# Designing a minibinder against a predicted ATPase

The target is a predicted ATPase from Alphaproteobacteria, or possibly one domain of it.

Target sequence: MDRFIILSGCSGGGKSTLLEALKLRGYHIVEEPGRRIVIEELQGDGSALPWVDAPAFARRAIAMSLKDRENATAFPGTVFFDRGLIDAASALEHMTGEPVLASLGRMHRYSRHVFLTPPWPEIYVGDRERRHDFSAAVSEYDRLSAAYPTLGYEIHVLPKVSVGERTDFVLSILGLG

Starting binder: MSSIEEKLERLEKLEERLREALKALEDKAWFGIFDSDDTEEAKKEIEKLLEMVEEAKEELEEEEDDDDDDDDE

Here is the predicted structure of the unmutated complex.
């Protein structure tokens, strides 16, 4: 789906600020599944909470990403996704070895243009006791950077610049700006 | 077991689960499908749920206490 645009990348790399700027420009934003799943699981038996069963959490994220794509067909024009199906499928395959990324990623397409926030330590919020969290974020970024090209996507690494300049970069590549 | 006692037991189990979730979210960064910004928003939602649970428990405890004093008038 050429109008479904994935924004992904390194945690703490400025993705939420960029998504808010795109929303203010009038684009529809689809929120990532993780928080929604946690709240839903807390209201149920909690069996798919990420600290209880991380593979089950990832399977829930796959299912929710598919539903989010289906629901997004109701909105005309460009839709920006805060992560997507490939992120969840890559995580499940990494955890379990189940070869789900190629099949799900081939079947359910997004725009060929994928935007990744790079590791950006100067804006990563944390103290000395949380530096290991940045290392985990970089490892995840590296995995995602490898996963998207295996499915034929073109990765655009966002420049380390202001949110306004990042927004212009994204819209220019998409031919919207 | 009374209806009030059953409701209190369910609220106490929910409270325990919510407090465990806050601890888990504080202790670990979670995979790329659960960003640091989403962690903070989830904590805020869980804290709101905990406040609602505490208020509900107080109301039920007040109902239980009020039953003892009305029969003498």
């Amino acid at each position: 789906m050429d109008r479904f645009i994935i924004l992904s990348g390194c945690s703490g790399g400025g993705k939420s600020t960029l998504l808010e700027a795109l929303k203010l420009r009038g684009y529809h934003i689809v929120e990532e599944p993780g928080r929604r799943i946690v709240i839903e699981e807390l209201q149920g038996d909690g069996s798919a909470l990420p600290w209880v069963d991380a593979p089950a959490f990832a399977r829930r994220a796959i299912a929710m990403s598919l539903k989010d794509r289906e629901n997004a067909t109701a909105f005309p024009g460009t839709v920006f996704f805060d992560r997507g199906l490939i992120d969840a499928a890559s995580a499940l395959e990494h955890m379990t070895g189940e070869p789900v990324l190629a099949s799900l990623g081939r079947m359910h397409r997004y725009s060929r243009h994928v935007f990744l926030t790079p590791p950006w330590p100067e804006i990563y919020v944390g103290d000395r006791e949380r530096r290991h969290d940045f290392s985990a974020a970089v490892s995840e970024y590296d995995r995602l950077s490898a996963a998207y090209p295996t499915l034929g996507y073109e990765i655009h690494v966002l420049p380390k610049v202001s949110v306004g300049e990042r927004t212009d970069f994204v819209l220019s590549i998409l031919g919207l700006g | 077991m009374s209806s009030i006692e059953e409701k209190l037991e369910r609220l106490e189990k929910l409270e325990e689960r919510l407090r465990e979730a806050l601890k888990a979210l504080e202790d670990k960064a979670w995979f790329g499908i659960f960003d640091s910004d989403d962690t903070e928003e989830a904590k805020k939602e869980i804290e709101k749920l905990l406040e609602m649970v505490e208020e509900a428990k107080e109301e039920l405890e007040e109902e239980e206490d009020d039953d003892d004093d009305d029969d003498d008038e």

Every structure and binding outcome here comes from prediction, not measurement.

## Leucine 14 to methionine, lysine 28 to asparagine, alanine 42 to phenylalanine

In the starting binder, Leu14 grazes target Leu42, Lys28 has no steady partner, and Ala42 rests against target Arg35. Together, the replacements are predicted to stabilize the complex, and this mutant becomes the baseline.

Met14 now meets target Gln43, Asn28 meets target Arg130, and Phe42 spreads across target Arg35, Val38 and Ile39. The ring plausibly buries nonpolar surface beyond alanine's reach, though its contribution is not isolated.

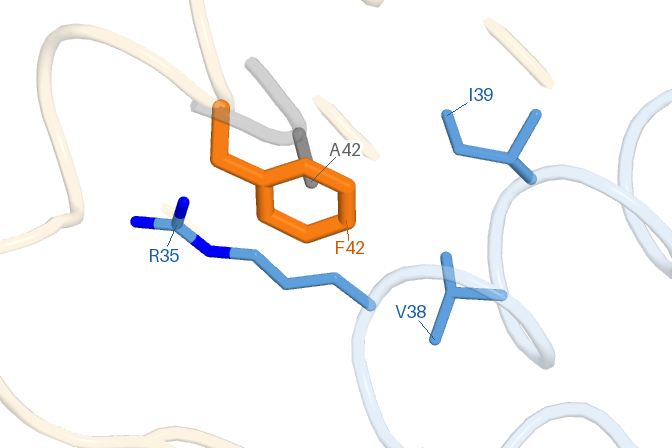
Alanine 42 to phenylalanine beside target Arg35, Val38 and Ile39, with the old side chain gray, the new one orange and target residues blue. Only one of the repeated predictions is pictured each time, with dashes for its possible hydrogen bonds; the text follows the consensus of the predictions, so the two can differ.

## Arginine 17 to histidine, glycine 32 to lysine

Arg17, on the binder's first helix, hydrogen-bonds to the target backbone at Leu42 and Gly44 and touches target Asp45. Gly32, in the binder's loop, brushes target Glu140. Predicted binding is greatly reduced, so the baseline stays.

No reliable bound arrangement emerges. Histidine may be too short for those hydrogen bonds, or lysine may crowd the loop.

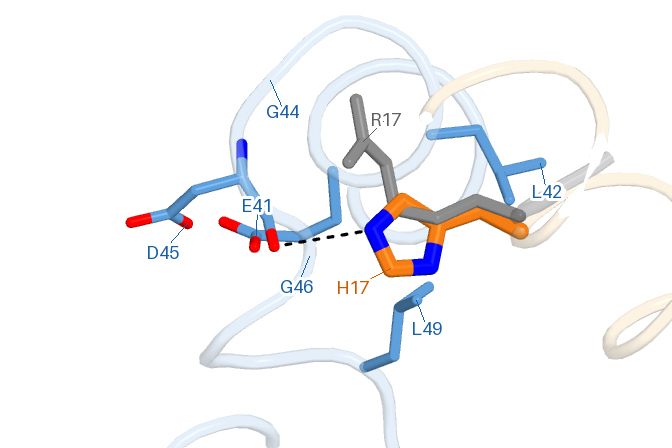
Arginine 17 to histidine near target Leu42, Gly44 and Asp45.

## Arginine 17 to glutamate, asparagine 28 to serine, aspartate 37 to glycine, glutamate 40 to glycine

Besides Arg17, this changes Asn28, which leans on target Arg130; Asp37, which skims target Gly14, Lys15 and Ser16; and Glu40, near the like-charged target Asp127. The mutant scores far below the baseline and is dropped.

Its placement on the target is uncertain. Glutamate cannot donate arginine's hydrogen bonds, and the glycines may loosen the binder.

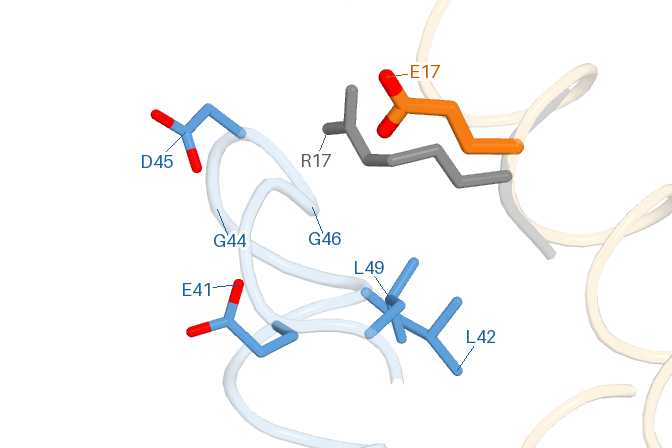
Arginine 17 to glutamate, overlaid on the earlier pose, near target Leu42, Gly44 and Asp45.

## Arginine 17 to valine

Here Arg17, with its bonds to the target backbone, changes alone. The replacement is predicted to be harmful and is not kept.

Val17 touches target Leu42 and Asp45, but its side chain cannot hydrogen-bond. This suggests that arginine's long reach and polar tip matter beyond simple contact.

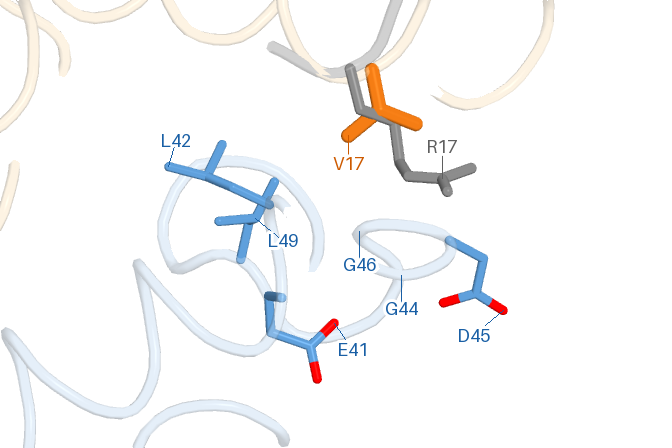
Arginine 17 to valine beside target Leu42, Gly44 and Asp45.

## Alanine 21 to valine, aspartate 27 to threonine, lysine 43 to arginine, leucine 49 to alanine

Binder Ala21 sits against target Leu42 and Trp51, and Leu49 against target Ile39; Asp27 and Lys43 lack steady partners. Predicted affinity is lower, and the baseline holds.

Val21 additionally reaches target Val38, but Ala49 loses contact, as do Glu45 and Ile46 on the binder's second helix. Looser packing along that helix may outweigh the gain.

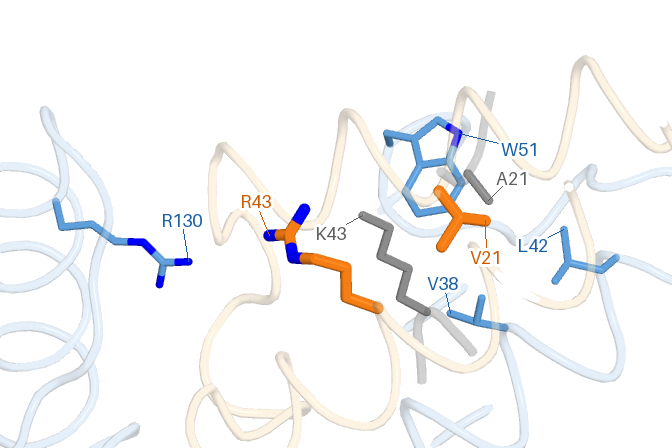
Alanine 21 to valine and lysine 43 to arginine, with target Val38, Leu42, Trp51 and Arg130.

## Methionine 14 to tyrosine, tryptophan 30 to tyrosine, aspartate 35 to valine, isoleucine 46 to valine

Binder Met14 touches target Gln43, while Trp30 covers target Val38, Pro50 and Trp51. Asp35 forms a salt bridge with target Lys15 but lies near target Asp82, and Ile46 meets target Leu42. Predicted binding is essentially unchanged, and the baseline is retained.

The binder shifts, with Tyr14 on target Leu42 and Gln43, Tyr30 on target Ala136, and neither valine engaged. New packing and less charge repulsion may offset the losses.

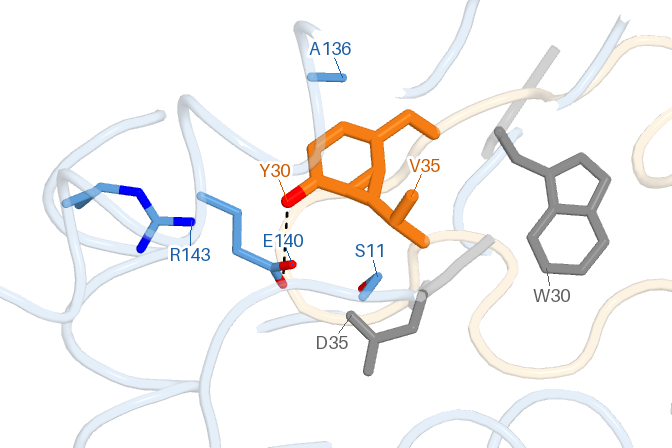
Aspartate 35 to valine and tryptophan 30 to tyrosine, with the old binder overlaid on the new pose, near target Ser11, Ala136, Glu140 and Arg143.

## Arginine 17 to lysine, phenylalanine 34 to tyrosine, glutamate 45 to valine

Binder Arg17 bonds to the target backbone, Phe34 nestles among target Gly34, Arg35, Val38 and Phe57, and Glu45 touches target Ile39. This set is predicted to destabilize the complex severely and is discarded.

There is no dependable pose to inspect. Lysine may not reproduce arginine's bonding geometry, and tyrosine's hydroxyl may suit the largely nonpolar site poorly.

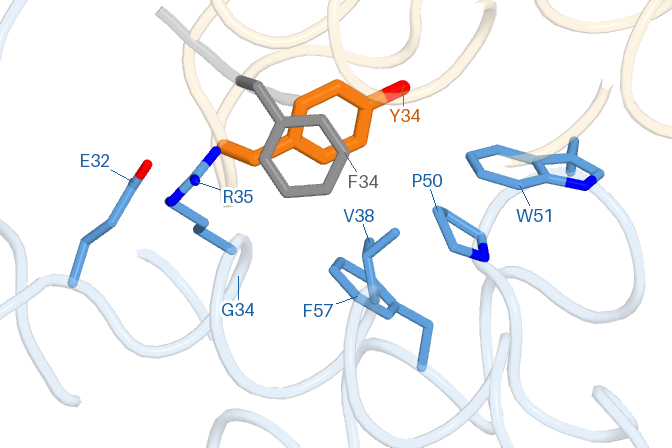
Phenylalanine 34 to tyrosine among target Gly34, Arg35, Val38 and Phe57.

## Asparagine 28 to tyrosine, isoleucine 33 to methionine, phenylalanine 42 to glutamine

Binder Asn28 contacts target Arg130, Ile33 contacts target Phe57, and Phe42 covers target Arg35, Val38 and Ile39. Predicted affinity is much lower, so none of these carries forward.

The mutant cannot be placed with confidence. Trading a nonpolar ring for polar glutamine is one possible cause, but either loop replacement could contribute.

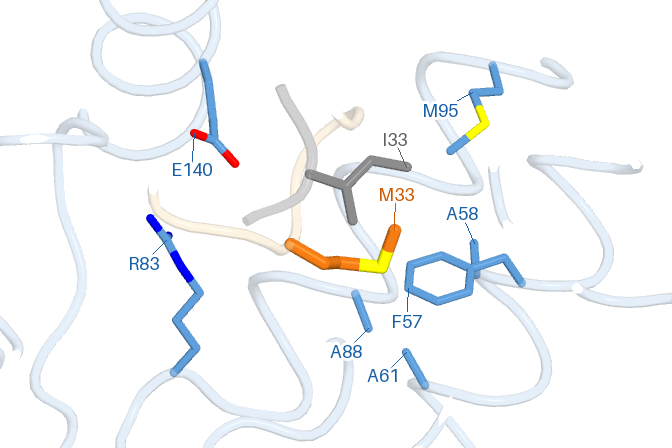
Isoleucine 33 to methionine near target Phe57, Ala58 and Ala88.

## Aspartate 27 to lysine, isoleucine 33 to leucine

Binder Asp27 has no lasting contact, while Ile33 lies against target Phe57. Predicted binding is improved, making this the new baseline.

In a shifted pose, Leu33 reaches target Phe57, Ala58 and Ala91, and binder Leu25 regains the contact with target Trp51 that it had at the start. Leucine branches farther from the backbone, which may fit this hydrophobic pocket better. Lys27 finds no steady partner, but its reversed charge could still matter.

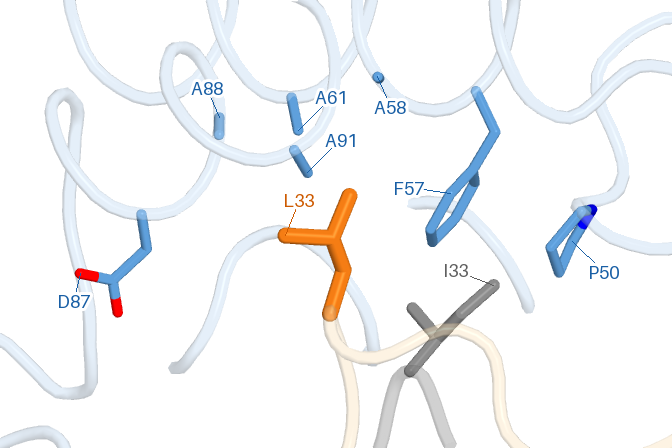
Isoleucine 33 to leucine among target Phe57, Ala58 and Ala91.

## Arginine 17 to glutamate, aspartate 35 to glutamine, serine 36 to leucine

In this baseline, Arg17 touches target Asp45, Asp35 forms salt bridges with target Lys15 and Arg83, and Ser36 hydrogen-bonds to target Ser11. The combination is predicted to be very harmful and is set aside.

The binder moves, leaving Gln35 unpartnered and Glu17 and Leu36 with only glancing contacts. Lost polar bonds probably hurt, as may placing a negative charge near target Asp45.

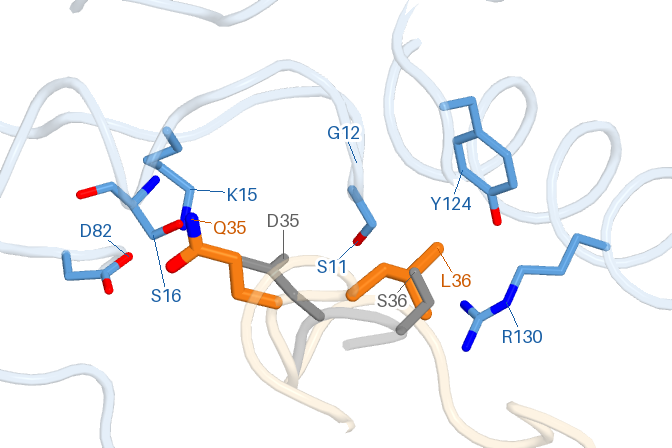
Aspartate 35 to glutamine and serine 36 to leucine near target Ser11, Lys15 and Arg130.

## Leucine 25 to phenylalanine

Leu25, on the binder's first helix, rests on target Trp51. This single replacement sharply reduces predicted binding, and leucine stays.

Phe25 makes no steady contact, the pose changes, and binder Ser36 loses its hydrogen bonds to target Ser11. The rigid ring may fit poorly beside that tryptophan, with effects that spread to the binder's loop.

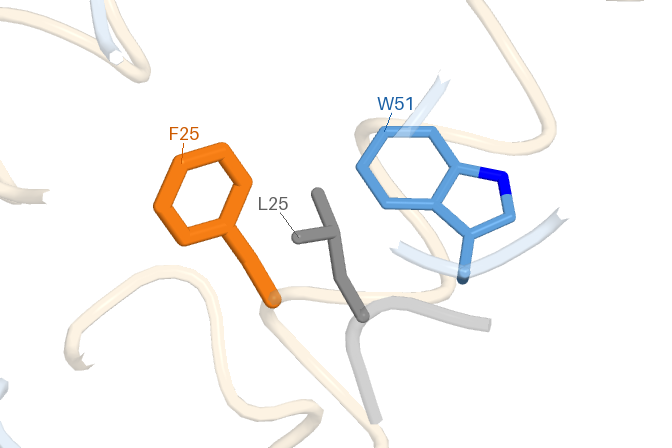
Leucine 25 to phenylalanine beside target Trp51.

## Alanine 21 to valine, leucine 25 to phenylalanine, leucine 33 to tryptophan, leucine 49 to tyrosine

Binder Ala21 and Leu25 touch target Trp51, Leu33 occupies the pocket by target Phe57, and Leu49 meets target Leu42 and Gln43. The mutant scores well below the baseline, a large drop, and is not adopted.

Val21 keeps its partner and Tyr49 moves to target Ile39, but Phe25 disengages and Trp33 retains only target Phe57. Phe25 could explain the drop alone, so the others are hard to judge.

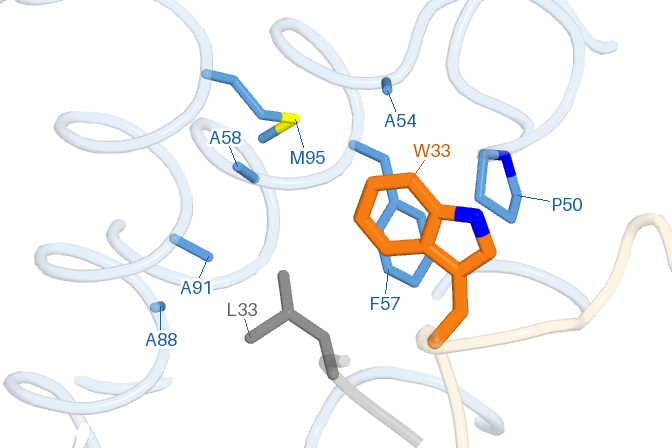
Leucine 33 to tryptophan near target Phe57, Ala58 and Ala91.

## Aspartate 35 to glutamate

Binder Asp35 pairs with target Lys15 and Arg83, close to the like-charged target Glu32. Lengthening it is predicted to destabilize the complex, so aspartate remains.

Glu35 keeps the bridge to target Lys15 and bonds to the backbone of target Gly12, but loses target Arg83. Binder Leu33 also slips off target Ala58 and Ala91, suggesting that the extra carbon displaces the loop.

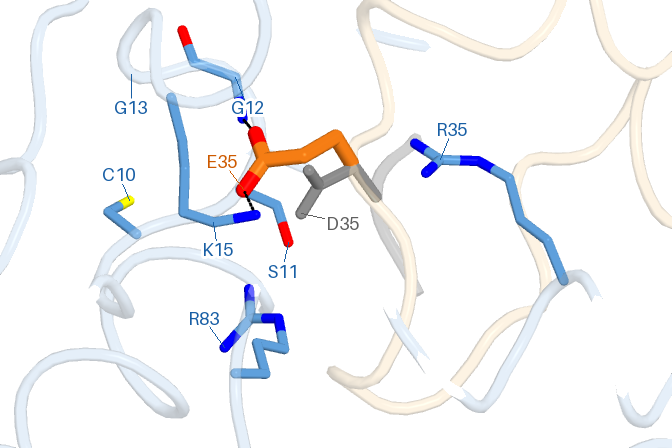
Aspartate 35 to glutamate near target Gly12, Lys15 and Arg83.

## Alanine 24 to glutamate, leucine 25 to phenylalanine, phenylalanine 31 to methionine, aspartate 35 to glutamate

Binder Ala24, Leu25 and Phe31 gather around target Trp51, with Phe31 also on target Pro50, while Asp35 holds its salt bridges. Predicted affinity is far lower, and the baseline stands.

In the altered pose, Glu24 still touches target Trp51 and Glu35 pairs with target Arg83, but Phe25 and Met31 lose contact. Phe25 and Glu35 are each unfavorable alone and probably explain much of this.

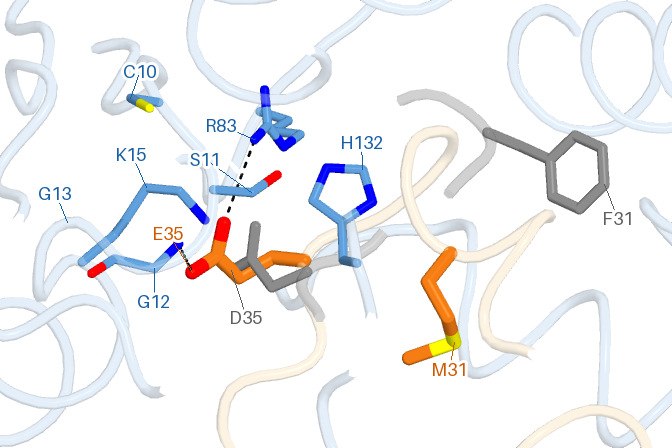
Aspartate 35 to glutamate and phenylalanine 31 to methionine, with target Ser11, Gly12, Arg83 and His132.

## Phenylalanine 34 to isoleucine

In the binder's loop, Phe34 now lies against target Val38, Pro50 and Phe57. The replacement is predicted to be helpful and joins the baseline.

Ile34 contacts target Gly34 and Phe57, and the backbone of binder Phe31 gains hydrogen bonds to target Glu140 and Arg143. A smaller hydrophobic side chain may let the neighboring backbone settle more favorably.

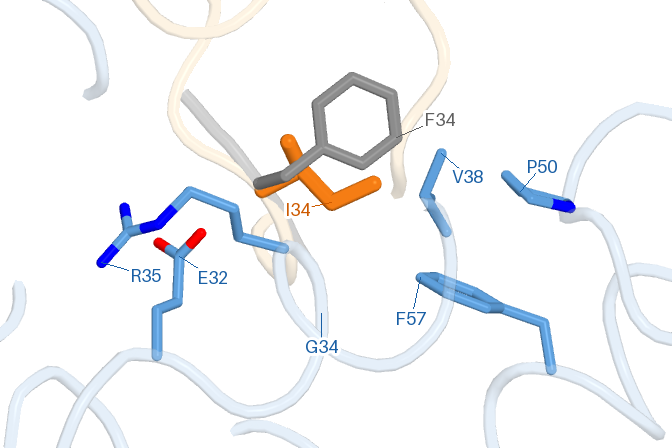
Phenylalanine 34 to isoleucine among target Gly34, Val38, Pro50 and Phe57.

## Leucine 18 to threonine, serine 36 to alanine, aspartate 38 to glycine, threonine 39 to isoleucine

Binder Leu18 grazes target Leu42, Ser36 hydrogen-bonds to target Ser11, and Thr39 has no steady partner. Asp38 forms a salt bridge with target Arg35 but sits near the negative target Glu32. This mutant scores above the baseline and replaces it.

Ala36 keeps the backbone bond to target Ser11, while Thr18, Gly38 and Ile39 make only faint contacts. Binder Met14 and Ala21 close onto target Leu42. Less charge repulsion or a more flexible loop may help, but no single replacement can be credited.

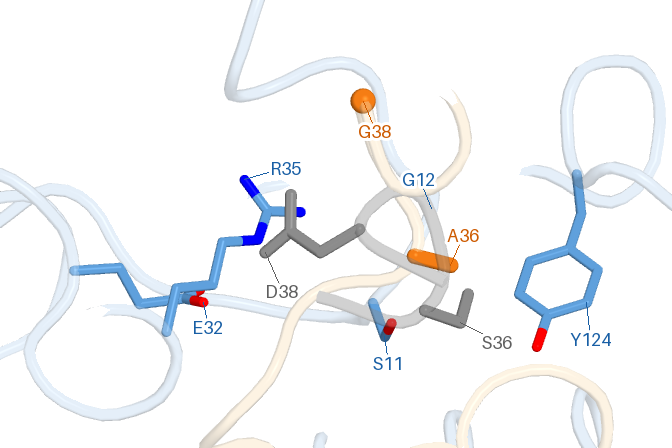
Serine 36 to alanine and aspartate 38 to glycine near target Ser11, Glu32 and Arg35.

## The final design

That last mutant is the best overall, with predicted binding greatly improved over the start. It carries Met14, Thr18, Lys27, Asn28, Leu33, Ile34, Ala36, Gly38, Ile39 and Phe42.

Final binder: MSSIEEKLERLEKMEERTREALKALEKNAWFGLIDADGIEEFKKEIEKLLEMVEEAKEELEEEEDDDDDDDDE

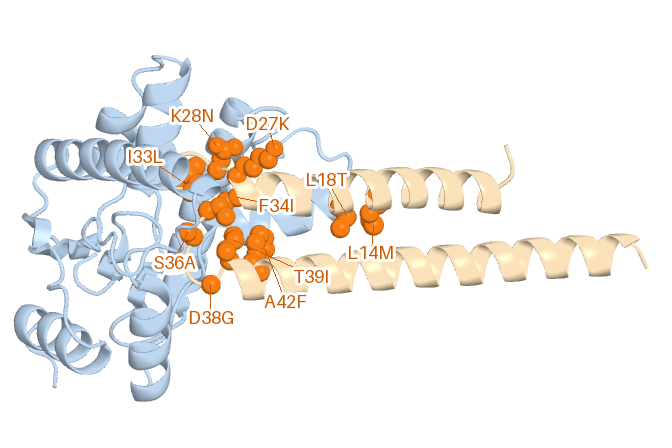
The final complex, with the target pale blue, the binder pale orange and side chains that differ from the start as orange spheres.

## What this target wants from a binder

The predictions favor a closely fitted loop between two helices. Medium aliphatic side chains, Leu33 and Ile34, suit the pocket around target Phe57. Binder Asp35 pairs with target Lys15 and Arg83 and is preferred to glutamate, although valine is tolerated in one combination. Binder Asp37 hydrogen-bonds to the target backbone from Gly14 to Ser16, and small residues suffice at binder positions 36 and 38.

On the first helix, the models favor Arg17 for bonding to the backbone of target Leu42 and Gly44. Binder Ala21, Ala24 and Leu25 join the loop's Trp30 around target Trp51. On the second helix, nonpolar Phe42, Ile46 and Leu49 cover target Val38, Ile39 and Leu42.

The clearest things to avoid for predicted binding are phenylalanine at binder position 25, glutamate at 35 and giving up Arg17. Even a replacement that preserves charge or hydrophobicity can lower predicted affinity when its size does not fit.